Side-chain swaps in a nanobody against acetyl-CoA carboxylase

The target is acetyl-CoA carboxylase from Lactobacillaceae, possibly a single domain of it: MTKDLKLMMARLTPLFKRRRQTRYWLSLVNQTYTPAYNFFMNVQPKDQRQRSIPLHSLTNYDLADLETFIGLLRQHTQLTIEYVGFEEMRWPESNRVIQWRPRRDE

The starting binder is a nanobody of 118 residues: EVQLVESGGGLVQPGGSLTLSCAASGFAVSSNLMAWYRQAPGKKRELVAAISSSGSLIYMDSVKGRFTISRDNAKNSVYLQMNSLRAEDTAVYYCARATPYLEDKASWGQGTLVTVSS

Predicted starting complex, target first:
Amino acid sequence: MTKDLKLMMARLTPLFKRRRQTRYWLSLVNQTYTPAYNFFMNVQPKDQRQRSIPLHSLTNYDLADLETFIGLLRQHTQLTIEYVGFEEMRWPESNRVIQWRPRRDE
Amino acid sequence: EVQLVESGGGLVQPGGSLTLSCAASGFAVSSNLMAWYRQAPGKKRELVAAISSSGSLIYMDSVKGRFTISRDNAKNSVYLQMNSLRAEDTAVYYCARATPYLEDKASWGQGTLVTVSS
Repeated sequence: MTKDLKLMMARLTPLFKRRRQTRYWLSLVNQTYTPAYNFFMNVQPKDQRQRSIPLHSLTNYDLADLETFIGLLRQHTQLTIEYVGFEEMRWPESNRVIQWRPRRDE
Repeated sequence: EVQLVESGGGLVQPGGSLTLSCAASGFAVSSNLMAWYRQAPGKKRELVAAISSSGSLIYMDSVKGRFTISRDNAKNSVYLQMNSLRAEDTAVYYCARATPYLEDKASWGQGTLVTVSS
């Protein structure tokens, strides 16, 4: 866990250039069939297409360990995390919803 | 109101020991991921140790076998026992509530200085 956090931050820091009119955020993708949690850095300058850059993969496919990892990661970065593939899932320690679904209208 | 108050820092010789304490209020340490971080002058803040709500323990490699994180749920407190201290352990140490959830405020205290010097 600490090695994963260190490696991820070493890759993230040079990519976060704090350029004007540029959005930066993280995506976390839940890959279920080849189990892994995959982190991406997204960079989108105003009026340009988004670039998604692979940062790190957590191959210890344990949701409780991921919950812990995210808590520790947030002490090092304030970037927003977009969750992908966590629909209807809840964090095991807090029982909070991970990814909010848009409300279905009838 | 969430508060974290660190104490127990000081000047100690190499090979010595210190116990850091973190008194928490406004939330239960037993229900949260609690962590110790440190920051030395001119260096980036780094994770030292963490204890999850389930009691799982995490240590950075350089402190394994020397440092022990623990908690006392009745006193709502977290501790860092530091043994075999080295000059490289000199830093301000922070206790943190390390929440993974955006709706919760990440919180840490003002820090306590540990100086390891001859």

The site centres on a helical stretch of the target from Asp65 to Gln75, joined by loop residues that include Met1, Gln78, Trp91, Glu93, Ser94 and Arg96. Numbering is sequential along each chain and follows no antibody scheme. All structures and outcomes here come from computed predictions, and none is measured.

Each round makes one or more swaps in the parent sequence, meaning the best binder so far.

The first round swaps Asp104 to Glu in the binder's CDR3 loop, where the aspartate forms a salt bridge with target Arg96. Is predicted binding worse or better with this swap? Neither; it is about unchanged, and the parent sequence stays. Glu104 keeps the bridge, and its backbone hydrogen-bonds to target Arg74. A longer side chain seems acceptable when the negative charge remains.

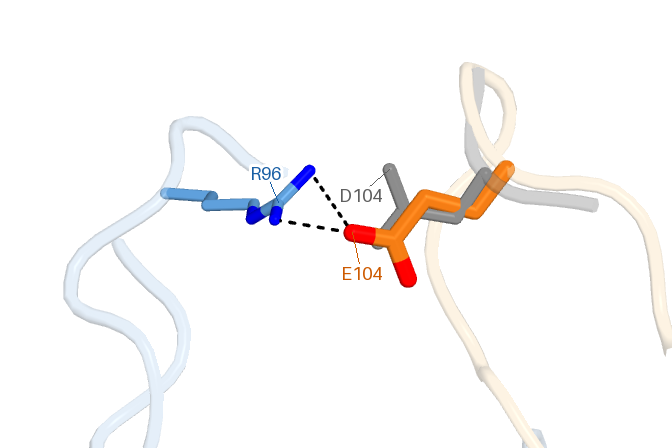
Asp104 to Glu beside target Arg96, with the old side chain gray, the new one orange and target residues blue. Here and below, any dashes link polar atoms that lie close in one sampled model; the text counts only contacts that most of the models share.

Binder Pro100 rests against Glu67, Ile70 and Gly71 of the target helix. What is the verdict on Pro100 to Glu? Highly detrimental, by prediction. The variant has no reliable pose from which to read contacts, but a carboxylate is probably unwelcome between the target's acidic Glu67 and nonpolar Ile70.

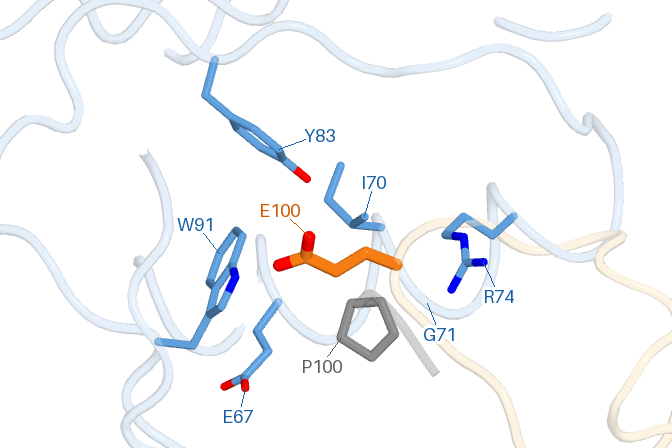
Pro100 to Glu, laid onto the parent's pose, with target Glu67, Ile70, Gly71 and Arg74.

Binder Tyr101 hydrogen-bonds to target Glu67 and Ser94, lies against both as well as Trp91 and Arg96, and bonds through its backbone to Arg74. Would the Tyr101 to Met variant bind more tightly or more loosely than the parent sequence? Far more loosely, the prediction says. No dependable complex emerges, which suggests that a flexible chain cannot replace the flat ring.

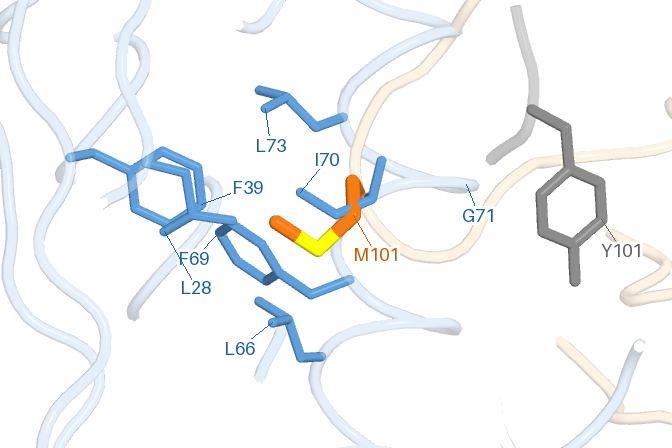
Tyr101 to Met, laid onto the parent's pose, with target Leu66, Phe69, Ile70 and Leu73.

Swapping binder Tyr101 to Phe removes the hydroxyl from that same ring beside target Glu67 and Ser94. Is predicted binding impaired? No, it is preserved, though without a gain the parent sequence stays. The side-chain hydrogen bonds go, while the ring still meets target Trp91, Ser94 and Arg96. The ring appears to matter more than the hydroxyl.

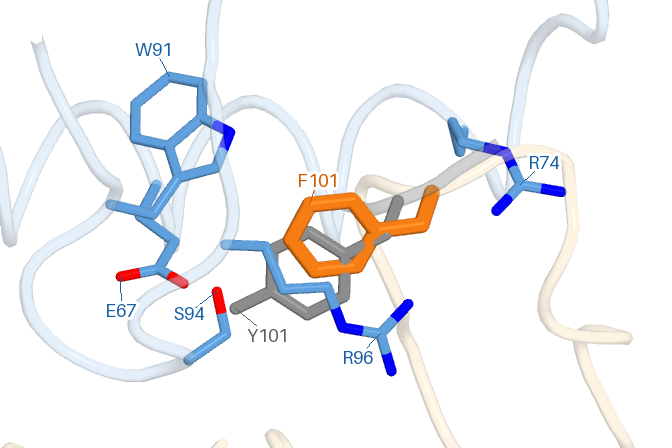
Tyr101 to Phe among target Glu67, Arg74, Trp91, Ser94 and Arg96.

The next round pairs Tyr101 to Leu, at the ring against target Trp91, with Tyr59 to Leu, at a CDR2 residue that only grazes target Thr2. Is the computed effect on affinity positive, negative or null? Strongly negative. The binder cannot be placed with confidence. Neither swap is tested alone, although losing the ring at 101 would fit the methionine result.

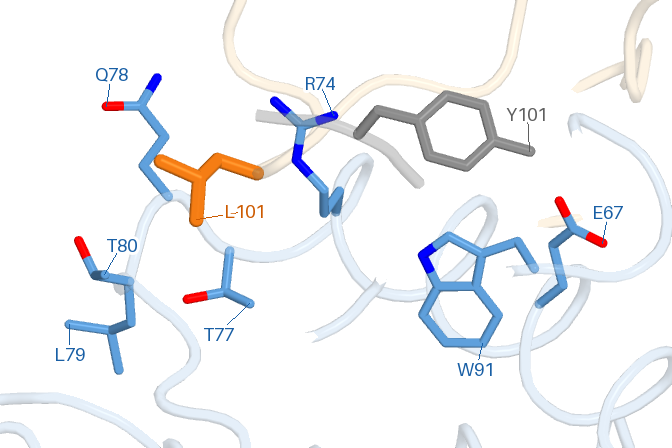
Tyr101 to Leu, laid onto the parent's pose, with target Glu67, Arg74, Gln78 and Trp91.

Binder Tyr101 to Asp puts a short acid where the ring meets target Trp91 and Arg96. Is modelled binding worse or better? Much worse, and the pose is uncertain. Aspartate could in principle pair with the arginine, but it probably leaves the ring's space empty and may repel target Glu67.

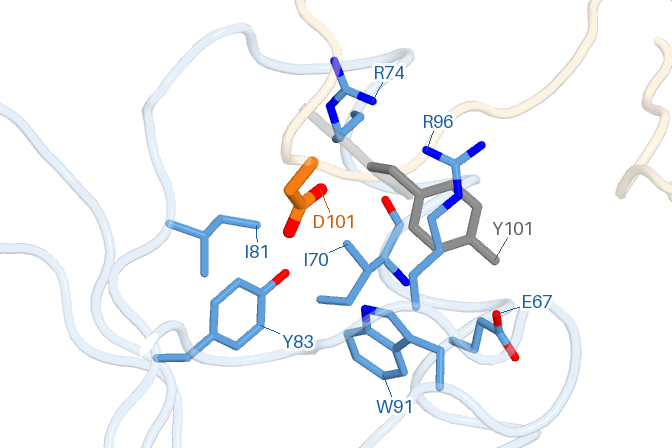
Tyr101 to Asp, laid onto the parent's pose, with target Glu67, Arg74, Trp91 and Arg96.

Binder Ser53 hydrogen-bonds to target Glu93, and binder Ala98 touches target Gln75. What is the verdict on Ser53 to Arg together with Ala98 to Leu? Beneficial, as computed, and both enter the parent sequence. Arg53 forms a salt bridge with target Glu93 and bonds to its backbone, while Leu98 spreads over target Gly71, Leu72 and Gln75. The binder's framework residues Tyr37 and Arg45 lose their hydrogen bonds to the target backbone. Fuller packing or the new charge pair may outweigh that loss, but this round cannot separate them.

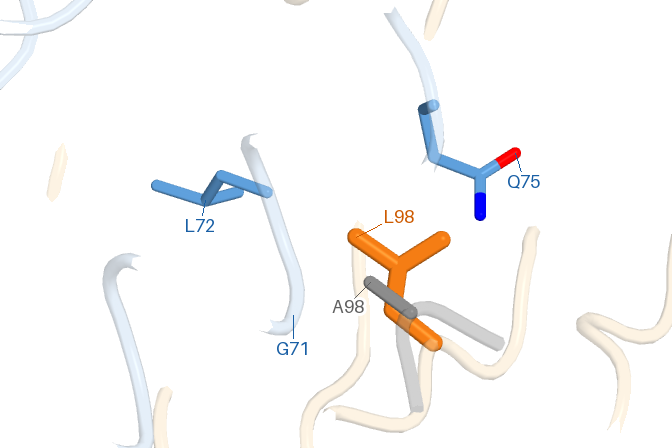
Ala98 to Leu beside target Gly71, Leu72 and Gln75.

In the new parent sequence, Pro100 contacts target Glu67 and Ile70. Would a Pro100 to Glu variant now bind more tightly or more loosely? Far more loosely, by prediction. Again there is no trustworthy pose, so the apparent mismatch with an acid survives the changes nearby.

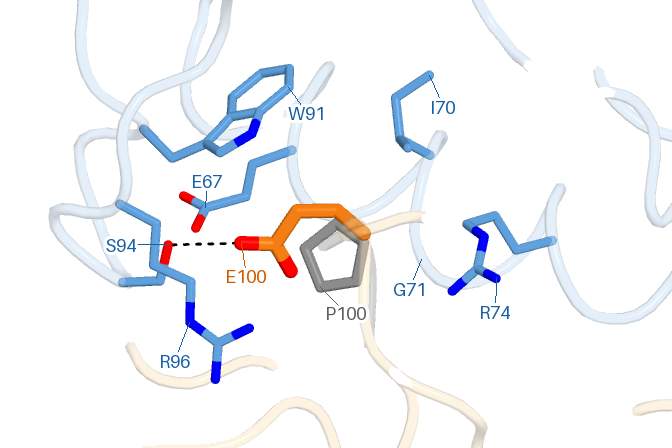
Pro100 to Glu with target Glu67, Ile70, Gly71, Arg74 and Trp91.

Ser52, in the binder's CDR2, only brushes target Thr68. Is predicted binding impaired by Ser52 to Lys? Yes, severely. The lysine gains a salt bridge to target Asp65 and leans on Thr68, while binder Leu33 loses touch with target Gly71. These contacts hardly explain so large a drop, though the long side chain may disturb how the binder sits on the helix.

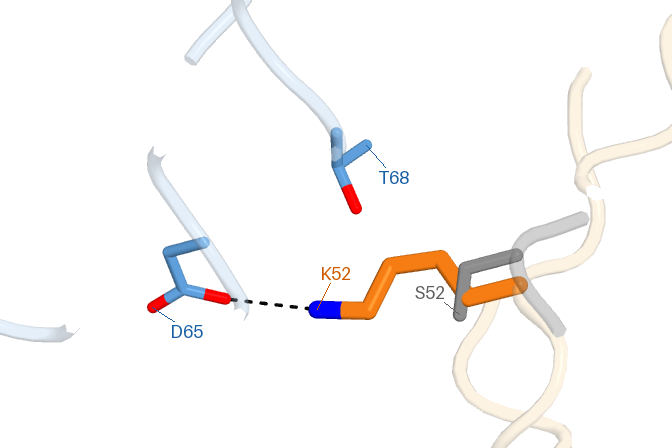
Ser52 to Lys beside target Asp65 and Thr68.

Binder Pro100 to Ile sets a branched hydrocarbon where proline meets target Glu67 and Ile70. Is the expected effect on affinity positive, negative or null? About null, so proline stays. Ile100 keeps those contacts, reaches target Trp91 and makes a backbone hydrogen bond to Arg74, while its binder neighbours Thr99 and Tyr101 lose theirs. Nonpolar character seems to count for more here than proline's particular shape.

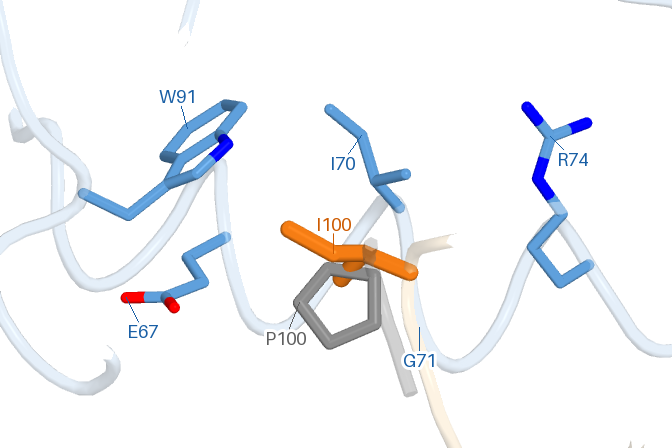
Pro100 to Ile among target Glu67, Ile70, Gly71, Arg74 and Trp91.

Binder Pro100 to Lys brings a positive charge to the same spot beside target Glu67. Is computed binding worse or better? Far worse, with no convincing placement of the binder. Since both charges fail where isoleucine is tolerated, the likely cost is burying a charge of either sign.

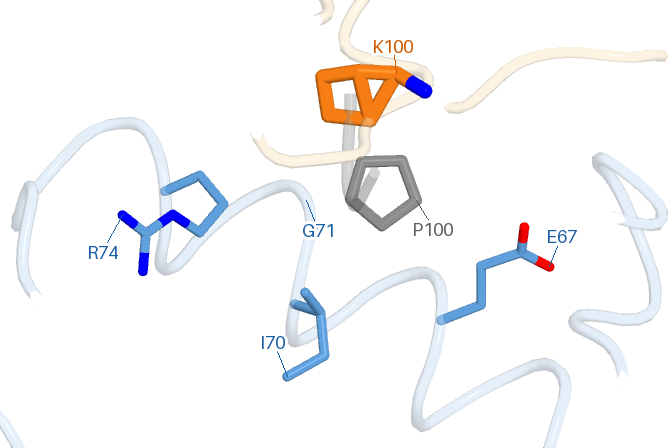
Pro100 to Lys with target Glu67, Ile70, Gly71 and Arg74.

Binder Asp104 now bridges to target Arg96 and bonds through its backbone to Arg74. What is the verdict on Asp104 to Trp? Detrimental, in the prediction. The tryptophan makes only glancing contact with target Arg74, and the salt bridge is gone. Alongside the tolerated glutamate, this suggests that an acid serves better here than bulk.

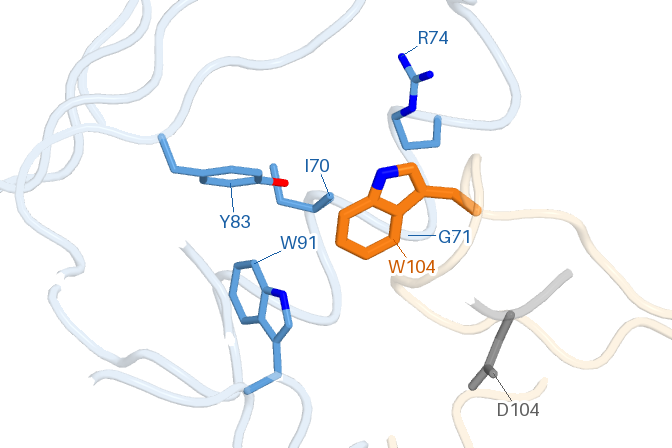
Asp104 to Trp, with the old binder laid onto the new pose, near target Ile70, Arg74, Tyr83 and Trp91.

Binder Arg53 pairs with target Glu93, and binder Glu103 with target Arg96. Would a variant with Arg53 to Lys and Glu103 to Trp bind more tightly or more loosely than the parent sequence? More loosely, as modelled. Lys53 hydrogen-bonds to target Glu93 without a salt bridge, and Trp103 finds no lasting partner. Losing the acid facing target Arg96 is a plausible cause, but either swap could contribute.

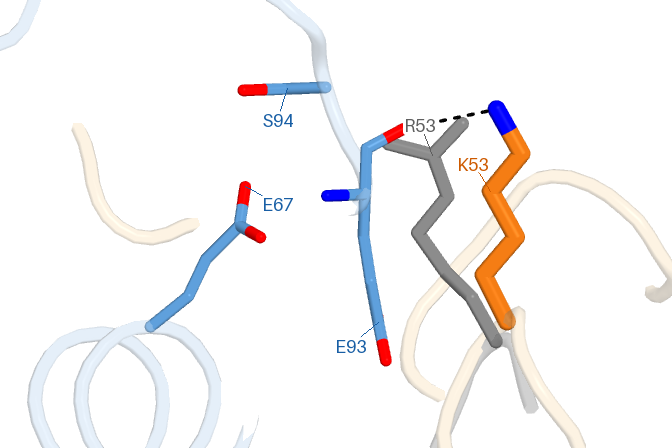
Arg53 to Lys beside target Glu67, Glu93 and Ser94.

Binder Ile58 sits against target Met1. Is expected binding impaired by Ile58 to Phe? Yes, greatly. The ring retains that contact and adds target Thr68, which binder Ser52 now also presses against. The contacts do not account for the loss, a reminder that touching more of the target need not mean fitting it better.

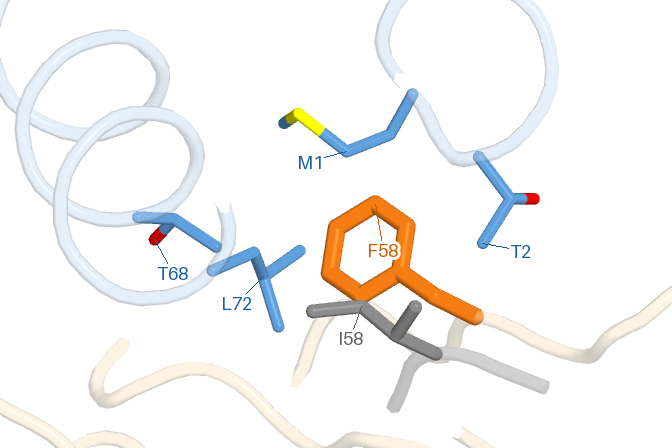
Ile58 to Phe with target Met1, Thr2, Thr68 and Leu72.

Leu33, in the binder's CDR1, covers target Thr68 and Gly71, while binder Asp104 holds target Arg74 and Arg96. Is the predicted effect of Leu33 to Ala plus Asp104 to Phe positive, negative or null? Strongly negative, and no reliable pose results. Stripping both helix packing and a salt bridge is the likely trouble, in unknown proportions.

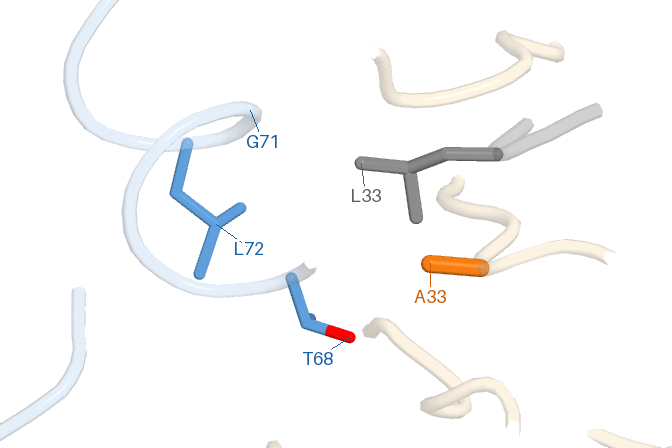
Leu33 to Ala beside target Thr68, Gly71 and Leu72.

Tyr101 to Phe returns, now in a binder carrying Arg53 and Leu98, where the tyrosine still hydrogen-bonds to target Glu67 and Ser94. Is predicted binding worse or better? Better, and Phe101 joins the parent sequence. The ring stays against target Trp91, Ser94 and Arg96. Backbone bonding to target Arg74 shifts to binder Pro100, and binder Leu102 settles against target Arg74 and Gln78. Shedding the hydroxyl may let the loop reseat. The same swap is neutral in the starting binder, so its value seems to depend on context.

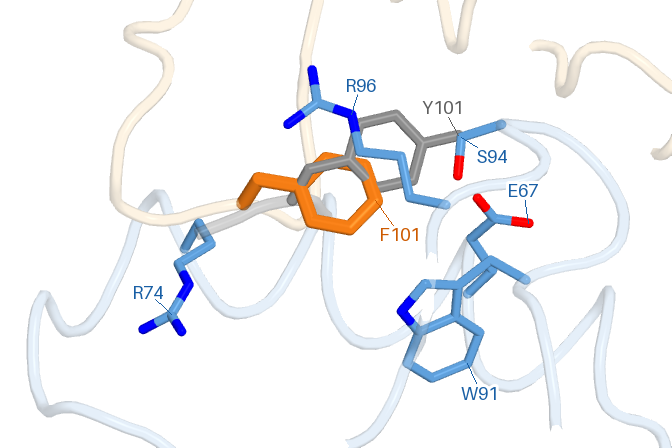
Tyr101 to Phe with target Glu67, Arg74, Trp91, Ser94 and Arg96.

In this parent sequence, Arg53 lies against target Glu93 and hydrogen-bonds to its backbone, with no salt bridge. What is the verdict on Arg53 to Ala? Beneficial, by computation, and the swap is kept. Ala53 still touches target Glu93, which gains a hydrogen bond from binder Ser52. A small side chain may let CDR2 approach more comfortably. The result also hints, without proving it, that Leu98 drives the earlier paired gain.

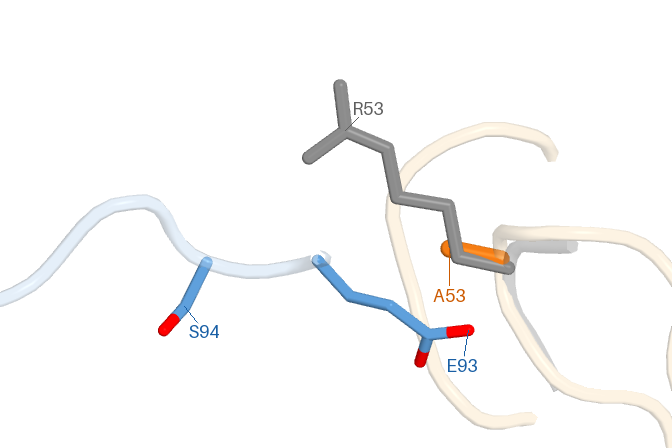
Arg53 to Ala beside target Glu93 and Ser94.

The best design overall differs from the start by Ser53 to Ala, Ala98 to Leu and Tyr101 to Phe, and it ranks far above the start, with a confidently predicted interface: EVQLVESGGGLVQPGGSLTLSCAASGFAVSSNLMAWYRQAPGKKRELVAAISASGSLIYMDSVKGRFTISRDNAKNSVYLQMNSLRAEDTAVYYCARLTPFLEDKASWGQGTLVTVSS

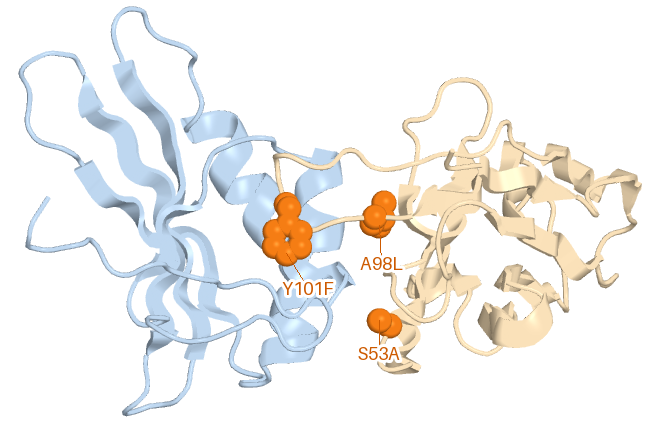
The whole final complex, with the target pale blue, the binder pale orange and the side chains that differ from the start as orange spheres.

Against this target, the predictions favor a nonpolar CDR3 core with acids at its edge. Binder position 101 calls for an aromatic ring against target Trp91, Ser94 and Arg96, preferably Phe in the final setting. Position 100 suits Pro or Ile beside target Ile70. In the best design, binder Leu33, Tyr37, Leu47 and Leu98 cover the helix, Leu102 reaches target Arg74, Gln78 and Thr80, and acids at binder 103 and 104 pair with target Arg96. In CDR2, the favored arrangement is the small trio Ser52, Ala53 and Ser54 around target Glu93, with binder Ile58 against target Met1.

The predictions disfavor a charge at binder position 100, a non-aromatic residue at 101, Lys at 52, Phe at 58 and Trp at 104. Trimming Leu33 and replacing Glu103 also look risky, though each is tried only alongside another swap.